Side-Chain Changes in a Nanobody Against DinB

An asparagine on a helix of DinB, the damage-inducible protein from the Bacteroidota/Chlorobiota group, lay where two loops of a nanobody met and made backbone hydrogen bonds with both. Around it, the target offered a mixture of hydrophobic and charged side chains. None of the nanobodies described here was made or assayed, and all structures and effects on binding were computed.

Target sequence: MDQQRAHYRELFQFDLWSNRQLIKLFEREPSFEHRTACMAFVSHILTVQQIWFHKLIGDAMASELDPWAEYSVEELKLKAKNLHALWLDVIDDEESSLDMECFMSKPDGSSMQMPLWRILHHLIVHGQHHRAQVSQFLMKSGMTHSIADRPLPSDAQMTFTWNS

Starting nanobody: QVQLQESGGGLVQAGGSLRLSCAASGNILRFSNMGWYRQAPGKEREFVAAILYNGDTEYADSVKGRFTISRDNAKNTVYLQMNSLKPEDTAVYYCASDLRTYWGQGTQVTVSS

A model of the two together, with the target as the first chain:
């Protein structure tokens, strides 16, 4: 296995695990202060992943998705599972290089260009950024969760599937 | 903009079967999850079944073993095969995608005892 792909695969497994823990919290706790804001950040993390996937494959859905759309807990659960499968297929496609340049259109009609690994990197950092915001709201609400200050997950967590 | 149209609902006796269809306009659902939800009178809409882009499926516990979701990407259509129907399955059934703004109009399923 390509070491660069293995690295990003591990980071995306951590991303999925982290988002799943928050979604499971929303399932268990139907009402708490700032719950709507917490769910909005998780919805945003996932919708941004979806937008970037459609930018990468060059289809019109990228411009039709609202990055701050609201989703129910069940919708977030399904979206997370679907996006995990999509992005792992991108990472695991050894017929392409993570250094390959990706060309995408911006809303203003201009273009942008970056290597595939930079897209992956952005999604990881973006997810962690918004999960830090969620952690602050959970602390203000007196809620505890297992991912607030966690380092990278164990090897068992890095092989995480939705059912584990 | 994607539009979803449910069909195949109707009146059926308990123990019977129905097959629901959800036709999507456009060609953009290949990479989306697609799902079925239902709403009985006076109740909140609840999850029934979903199919992911890779073919993985999810079911509510109340329908596992009785309902089967499938998709035909060539026809841009999702199906819900409902077997061993019970009166508590009576509801309006809605098709949805993970594209948020597109719910179907719904199709009524009524299961009589």
């Amino acid at each position: 296995m390509d070491q660069q792909r293995a690295h990003y695969r591990e980071l995306f497994q951590f991303d999925l695990w982290s988002n799943r823990q928050l979604i499971k919290l929303f399932e268990r706790e139907p009402s708490f202060e700032h719950r709507t804001a917490c769910m909005a950040f998780v919805s945003h993390i996932l919708t941004v992943q979806q937008i970037w996937f459609h930018k990468l494959i060059g289809d019109a859905m990228a411009s039709e998705l609202d990055p701050w759309a609201e989703y129910s807990v069940e919708e977030l659960k399904l979206k997370a599972k679907n996006l995990h499968a999509l992005w792992l297929d991108v990472i695991d496609d050894e017929e392409s290089s993570l250094d390959m340049e990706c060309f995408m259109s911006k809303p203003d009609g201009s273009s942008m260009q970056m290597p595939l690994w930079r897209i992956l990197h952005h999604l990881i950092v973006h997810g962690q950024h918004h999960r830090a915001q969620v952690s602050q709201f959970l602390m203000k609400s007196g809620m505890t969760h297992s991912i607030a200050d966690r380092p990278l997950p164990s090897d068992a967590q890095m092989t995480f599937t939705w059912n584990s | 903009q994607v539009q979803l149209q449910e069909s195949g609902g109707g009146l059926v006796q308990a123990g019977g079967s129905l097959r629901l269809s959800c036709a999507a306009s456009g060609n953009i659902l290949r990479f989306s999850n697609m799902g079925w939800y239902r709403q009985a009178p006076g109740k909140e809409r609840e999850f029934v079944a979903a199919i992911l882009y890779n073919g993985d499926t999810e079911y509510a516990d109340s329908v596992k073993g009785r309902f089967t979701i499938s998709r035909d990407n060539a026809k841009n259509t999702v199906y819900l095969q409902m077997n061993s129907l019970k009166p508590e399955d009576t509801a309006v059934y809605y098709c949805a995608s993970d594209l948020r703004t597109y719910w179907g109009q719904g199709t009524q399923v009524t299961v009589s005892s």

Residues are numbered sequentially along each chain, without an antibody scheme. The binder's CDR1 and CDR2 loops flanked that asparagine, target Asn82, while CDR3 reached target Met61, Tyr71 and Glu75. Each mutant was made from, and compared with, the best nanobody so far, called the incumbent.

The first mutant was Phe31Trp/Leu52Asn/Arg100Tyr. In CDR1, Phe31 had rested on target Phe53, Ile57 and Leu86; in CDR2, Leu52 had covered target Lys81 and Asn82; and in CDR3, Arg100 had formed a salt bridge with target Glu75. The predicted effect was strongly negative. No reliable pose emerged, and the loss could not be assigned to any one change.

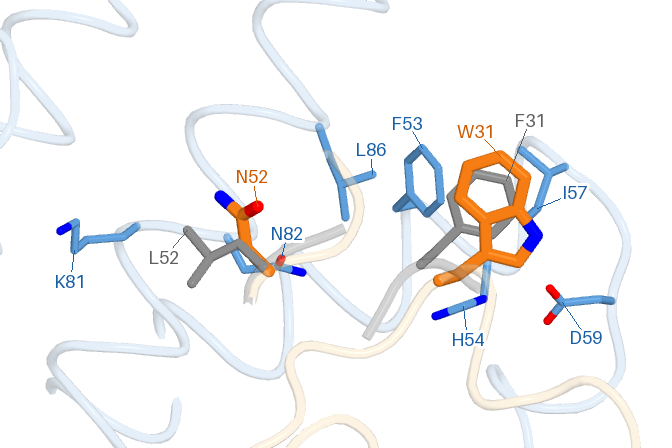
Phe31Trp and Leu52Asn are laid onto the earlier pose near target Phe53, Ile57 and Asn82, with old side chains gray, new ones orange and target residues blue. Dashes in these pictures mark polar contacts in a single prediction; some don't hold up in repeat predictions, and the text doesn't count them.

In Ser32Lys/Asn54Tyr/Glu58Ser, the original serine and asparagine had only grazed target Asn82 and Ala85, whereas the glutamate had touched target Leu78 and paired with Lys81. This mutant was far inferior by the score and could not be placed with confidence. Either the lost charge pair or the added bulk may have been responsible.

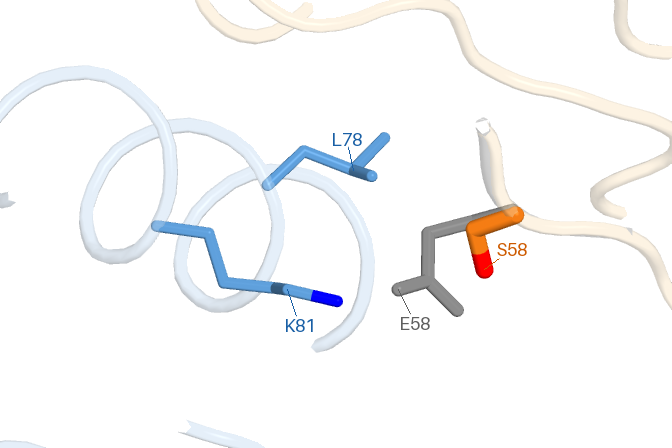
Glu58Ser is superimposed on the earlier pose beside target Leu78 and Lys81.

Phe31Tyr/Tyr53His/Leu99Arg altered all three loops. Besides the hydrophobic contacts of Phe31, it involved those of Tyr53 with target Ala85 and Leu86, and of Leu99 with target Met61 and Leu65. The combination was computed to be highly unfavorable. Its pose was uncertain, though a charge beside two nonpolar residues was one plausible cost.

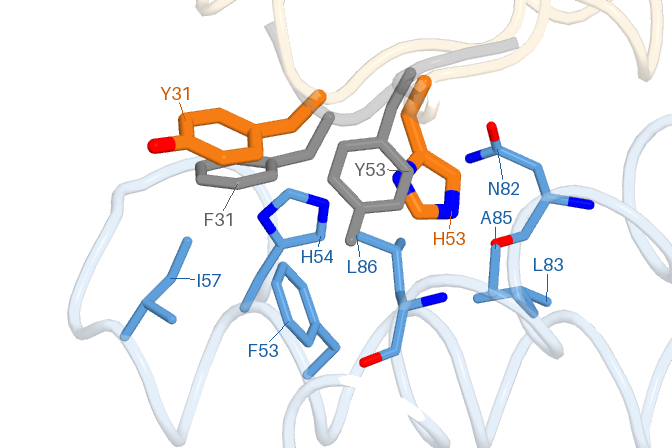
Phe31Tyr and Tyr53His are laid onto the earlier pose near target Phe53, Ile57, Ala85 and Leu86.

Leu52Phe changed only the residue lying against target Lys81 and Asn82. By the model, this mutant was much less likely to bind. It had no dependable pose, suggesting that a rigid ring did not fit where leucine had met the helix.

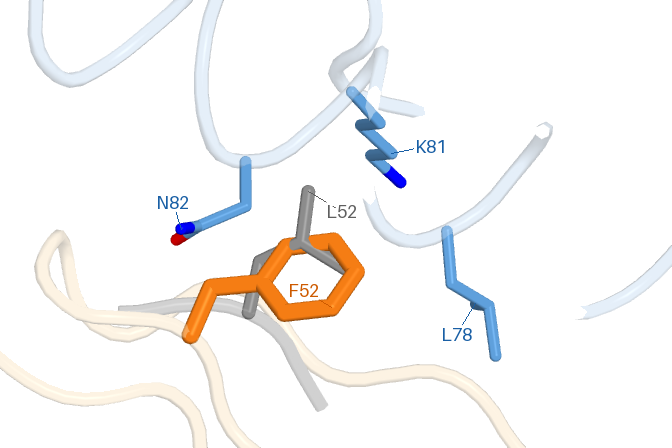
Leu52Phe is shown with target Leu78, Lys81 and Asn82.

Arg100Ile replaced an arginine that had paired with target Glu75, leaned on Tyr71 and hydrogen-bonded to the backbone of Glu70. The predicted effect was large and negative. No trustworthy complex resulted, probably because isoleucine could supply neither the charge nor the side-chain hydrogen bond.

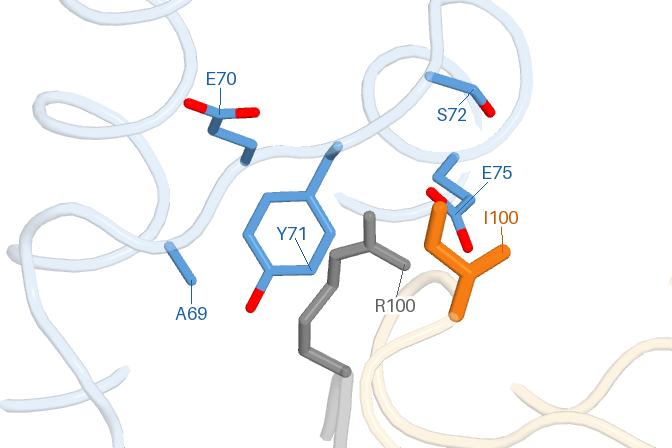
Arg100Ile is overlaid on the earlier pose beside target Glu70, Tyr71 and Glu75.

Nearby in CDR3, Asp98Tyr exchanged a residue that had made a hydrogen bond to target Gln50 and a backbone hydrogen bond with Lys79. It was computed to be very unfavorable, and the binding geometry was unresolved. A large aromatic group may have been ill suited to this polar spot.

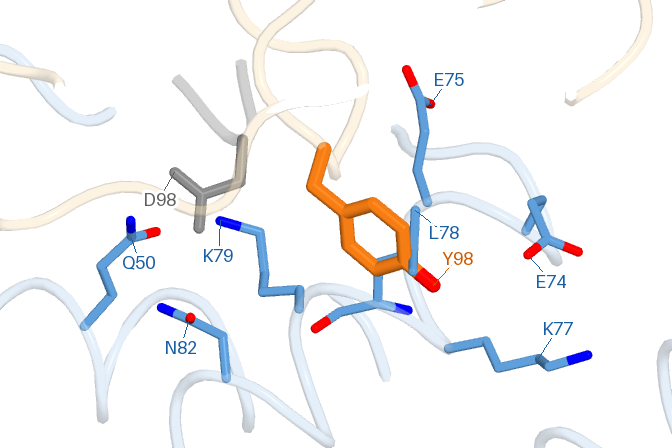
Asp98Tyr is laid onto the earlier pose near target Gln50, Leu78 and Lys79.

Phe31Tyr/Asn54Thr/Leu99Ser revisited the positions facing target Phe53, Ala85 and Met61, respectively. The predicted effect was about neutral, and the incumbent stayed. Tyr31 kept the phenylalanine's contacts, Thr54 remained peripheral, and Ser99 met target Tyr71 and hydrogen-bonded to the backbone of Glu75. New contacts may have offset the leucine's lost packing.

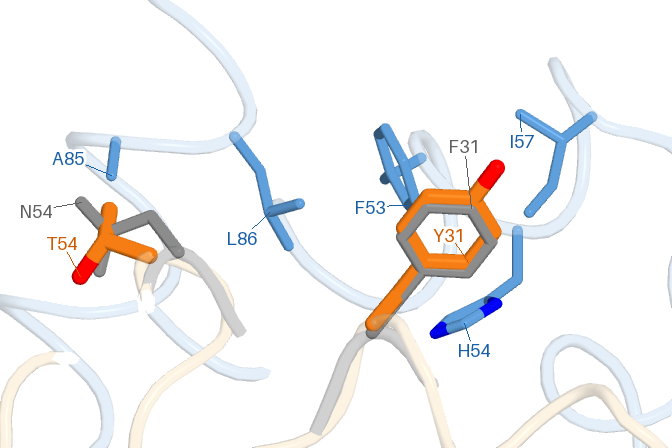
Phe31Tyr and Asn54Thr appear with target Phe53, Ile57, Ala85 and Leu86.

Ile28Val/Asn54Tyr/Arg100Trp changed a CDR1 residue with no persistent contact, the light touch on target Ala85, and the partner of target Glu75. The mutant was far less likely to bind, by the model, and lacked a credible pose. Loss of the arginine was a reasonable suspect, given Arg100Ile, but was not isolated here.

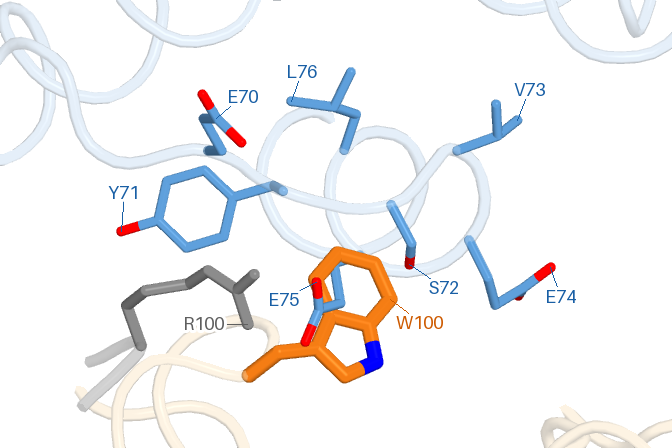
Arg100Trp is superimposed on the earlier pose near target Glu70, Tyr71 and Glu75.

Phe31Tyr/Asn33Pro/Leu52Ile changed three residues that had all contacted target Asn82, with Asn33 also reaching target Leu78. It was superior by the score and became the incumbent, carrying all three changes forward. Tyr31 and Ile52 retained their predecessors' contacts, and Pro33 sat against target Asn82. Elsewhere, framework Tyr37 gained a hydrogen bond to target Glu75 and Asp98 a salt bridge to target Lys79, although some packing on target Glu74 and Met61 disappeared. Proline and the beta-branched isoleucine may have stiffened the loops in a useful shape, but the credit belonged to the set.

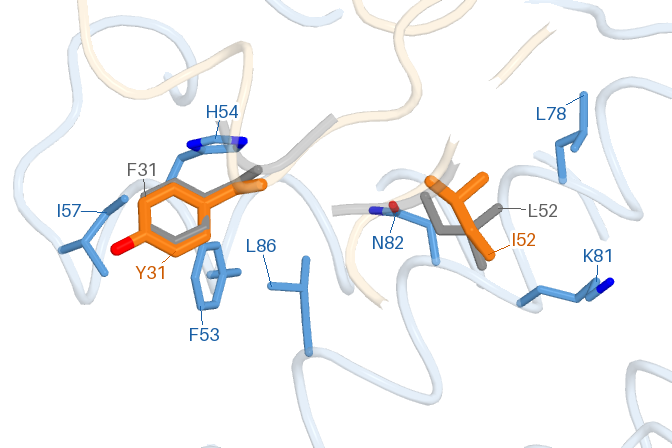
Phe31Tyr and Leu52Ile are shown with target Phe53, Ile57, Lys81 and Asn82.

At the end of CDR3, Tyr102Thr replaced a ring that had lain on target Met61 and hydrogen-bonded to Glu64. The change was computed to be favorable and was kept in the new incumbent. Threonine preserved the hydrogen bond, while framework Val2 gained contacts with target Ala60, Met61 and Glu64. The smaller side chain perhaps let this edge of the nanobody settle closer, although Asp98 lost its bond to target Gln50.

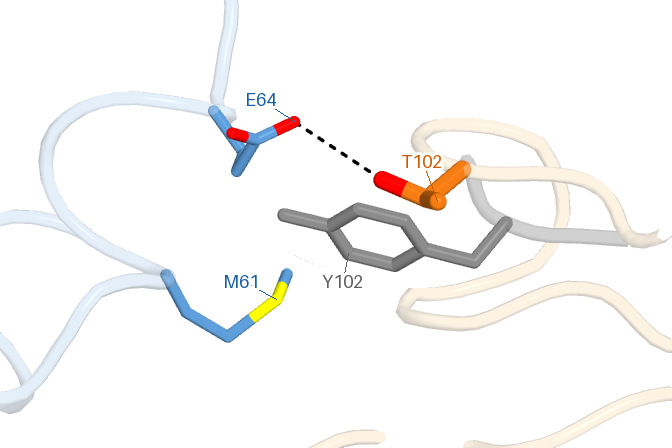
Tyr102Thr appears beside target Met61 and Glu64.

Tyr53Arg exchanged a CDR2 ring that had spanned target Ala85, Leu86 and Asp89, hydrogen-bonding to the aspartate. The predicted effect was negative. Arginine formed a salt bridge with target Asp89 but lost the packing and a backbone hydrogen bond with Asn82. One charge pair apparently could not replace the ring's broad fit.

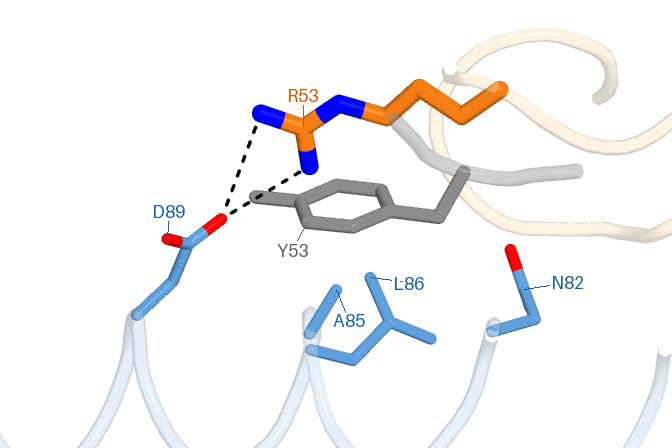
Tyr53Arg is shown with target Asn82, Ala85, Leu86 and Asp89.

Ser32Asn lengthened a CDR1 residue that by now hydrogen-bonded to target His54. The mutant was roughly level by the score and was not retained. Asparagine kept that bond, added one to target Gln50 and touched Met61. Because polar groups must shed water to pair, the extra bond may have brought little net gain.

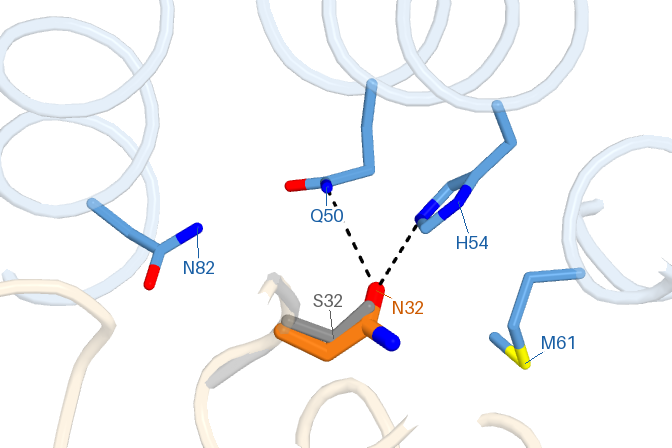
Ser32Asn appears among target Gln50, His54 and Met61.

In CDR3, Ser97Arg replaced a small residue resting against target Met61. This mutant was less likely to bind, by the model. Arginine kept the contact and added a salt bridge to target Asp59, while binder Val2 lost its contacts. Accommodating the long, charged chain may have cost more than the bridge returned.

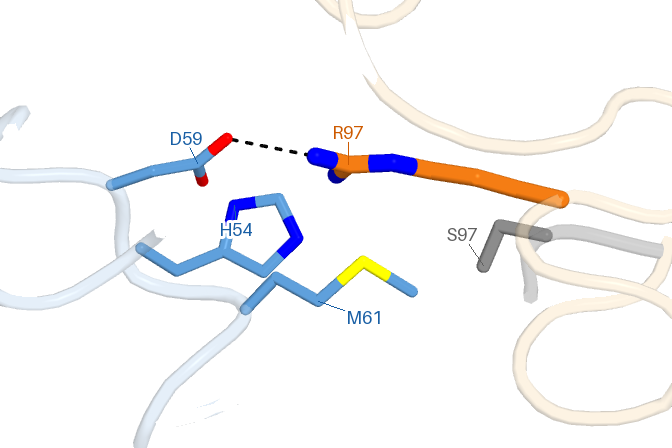
Ser97Arg is shown near target His54, Asp59 and Met61.

Thr101Arg altered a CDR3 residue that had touched target Glu64 and Leu65 and hydrogen-bonded to Tyr71. It was computed to make little difference, so the incumbent stood. Arginine kept only the Leu65 contact and binder Val2 again disengaged, but Asp98 and Leu99 gained target contacts that may have compensated. Losing the Val2 contacts was therefore not necessarily costly.

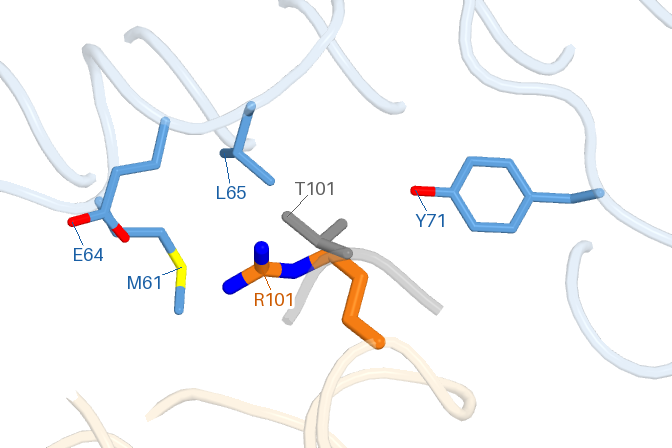
Thr101Arg appears with target Glu64, Leu65 and Tyr71.

Ile52Met substituted an unbranched chain for one nestled among target Leu78, Lys81 and Asn82. The predicted effect was sharply negative. Methionine missed the lysine, and binder Ile28, Pro33 and Ala50 each lost a contact. Together with Leu52Phe, this suggested that the site favored a compact, branched shape over hydrophobicity alone.

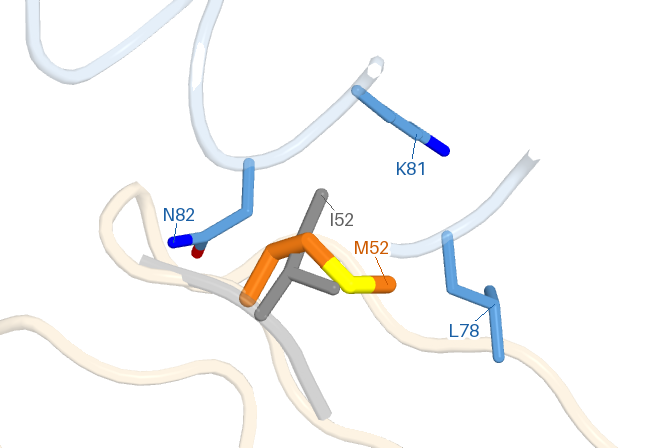
Ile52Met is shown against target Leu78, Lys81 and Asn82.

Ser97Gly removed the small side chain next to target Met61. The mutant was about as likely to bind, by the model, and serine was retained. Glycine scarcely reached the methionine, while binder Ser32 gained a hydrogen bond to target Gln50. Position 97 seemed to tolerate trimming better than the addition of a long, charged group.

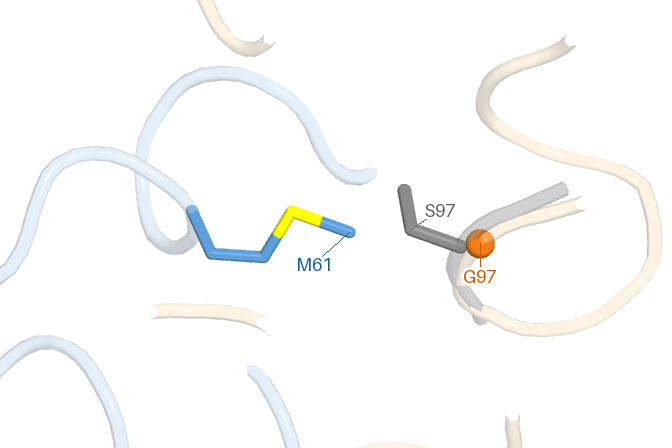
Ser97Gly appears beside target Met61.

Tyr53Ser put a small hydroxyl side chain in place of the ring covering target Ala85, Leu86 and Asp89. It was inferior by the score. Serine kept the backbone bond with target Asn82 and added another hydrogen bond there, but reached none of the ring's three partners. As with arginine, lost packing was the likely cause.

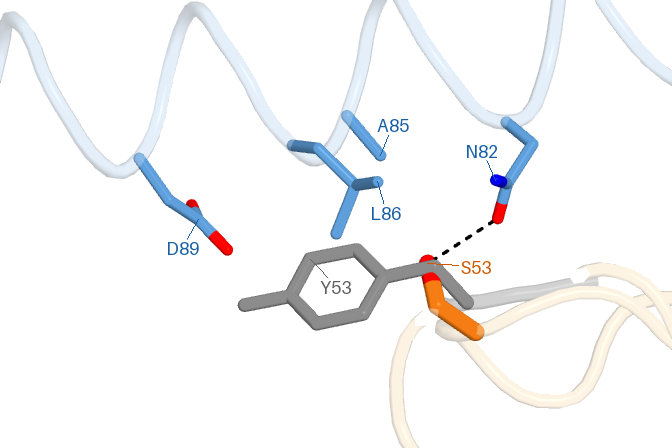
Tyr53Ser is shown with target Asn82, Ala85, Leu86 and Asp89.

Arg100Trp, now made alone, replaced the residue lying on target Tyr71 and paired with Glu75. The change was computed to be unfavorable. Tryptophan found no lasting contact with the target, which again pointed to the value of a positive charge here.

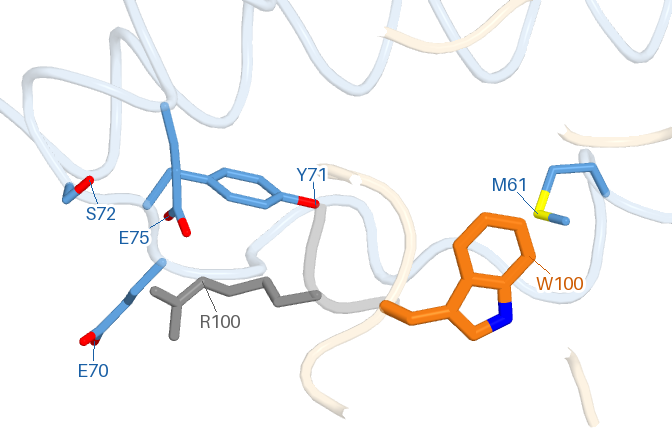
Arg100Trp appears near target Glu70, Tyr71 and Glu75.

The best design overall was Phe31Tyr/Asn33Pro/Leu52Ile/Tyr102Thr. It was far superior to the starting nanobody by the score, and its interface was predicted with confidence.

Final nanobody: QVQLQESGGGLVQAGGSLRLSCAASGNILRYSPMGWYRQAPGKEREFVAAIIYNGDTEYADSVKGRFTISRDNAKNTVYLQMNSLKPEDTAVYYCASDLRTTWGQGTQVTVSS

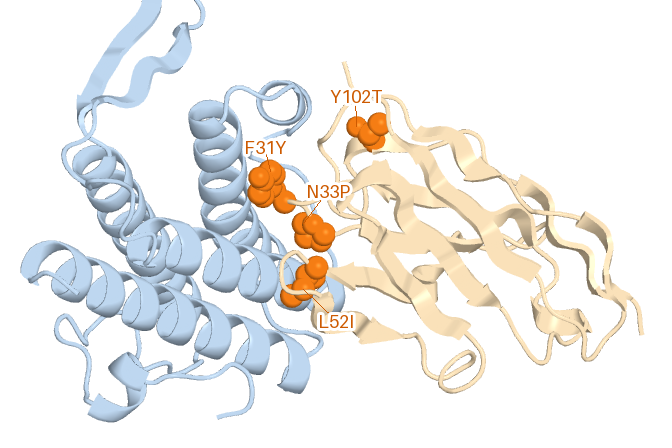
The whole final complex is shown with the target pale blue, the binder pale orange and the side chains that differ from the start as orange spheres.

Along the helix bearing target Asn82, the predictions favored a close fit of shapes. Binder position 31 suited tyrosine or phenylalanine against target Phe53, Ile57 and Leu86. Position 52 called for a branched aliphatic residue, and position 53 for a tyrosine that could both cover the helix and hydrogen-bond to target Asp89. Pro33 was favored in company with Tyr31 and Ile52. In CDR3, the preferred pattern was Asp98 opposite target Lys79, Arg100 opposite target Glu75, a small residue at 97, and threonine at 102 to meet target Glu64. Binder positions 32 and 101 each tolerated a larger polar residue without gain.

The predictions argued against phenylalanine or methionine at binder position 52, arginine or serine at 53, arginine at 97, tyrosine at 98 and hydrophobic replacements at 100. At position 53 in particular, neither a new salt bridge nor an extra hydrogen bond was predicted to repay the loss of a well-seated ring.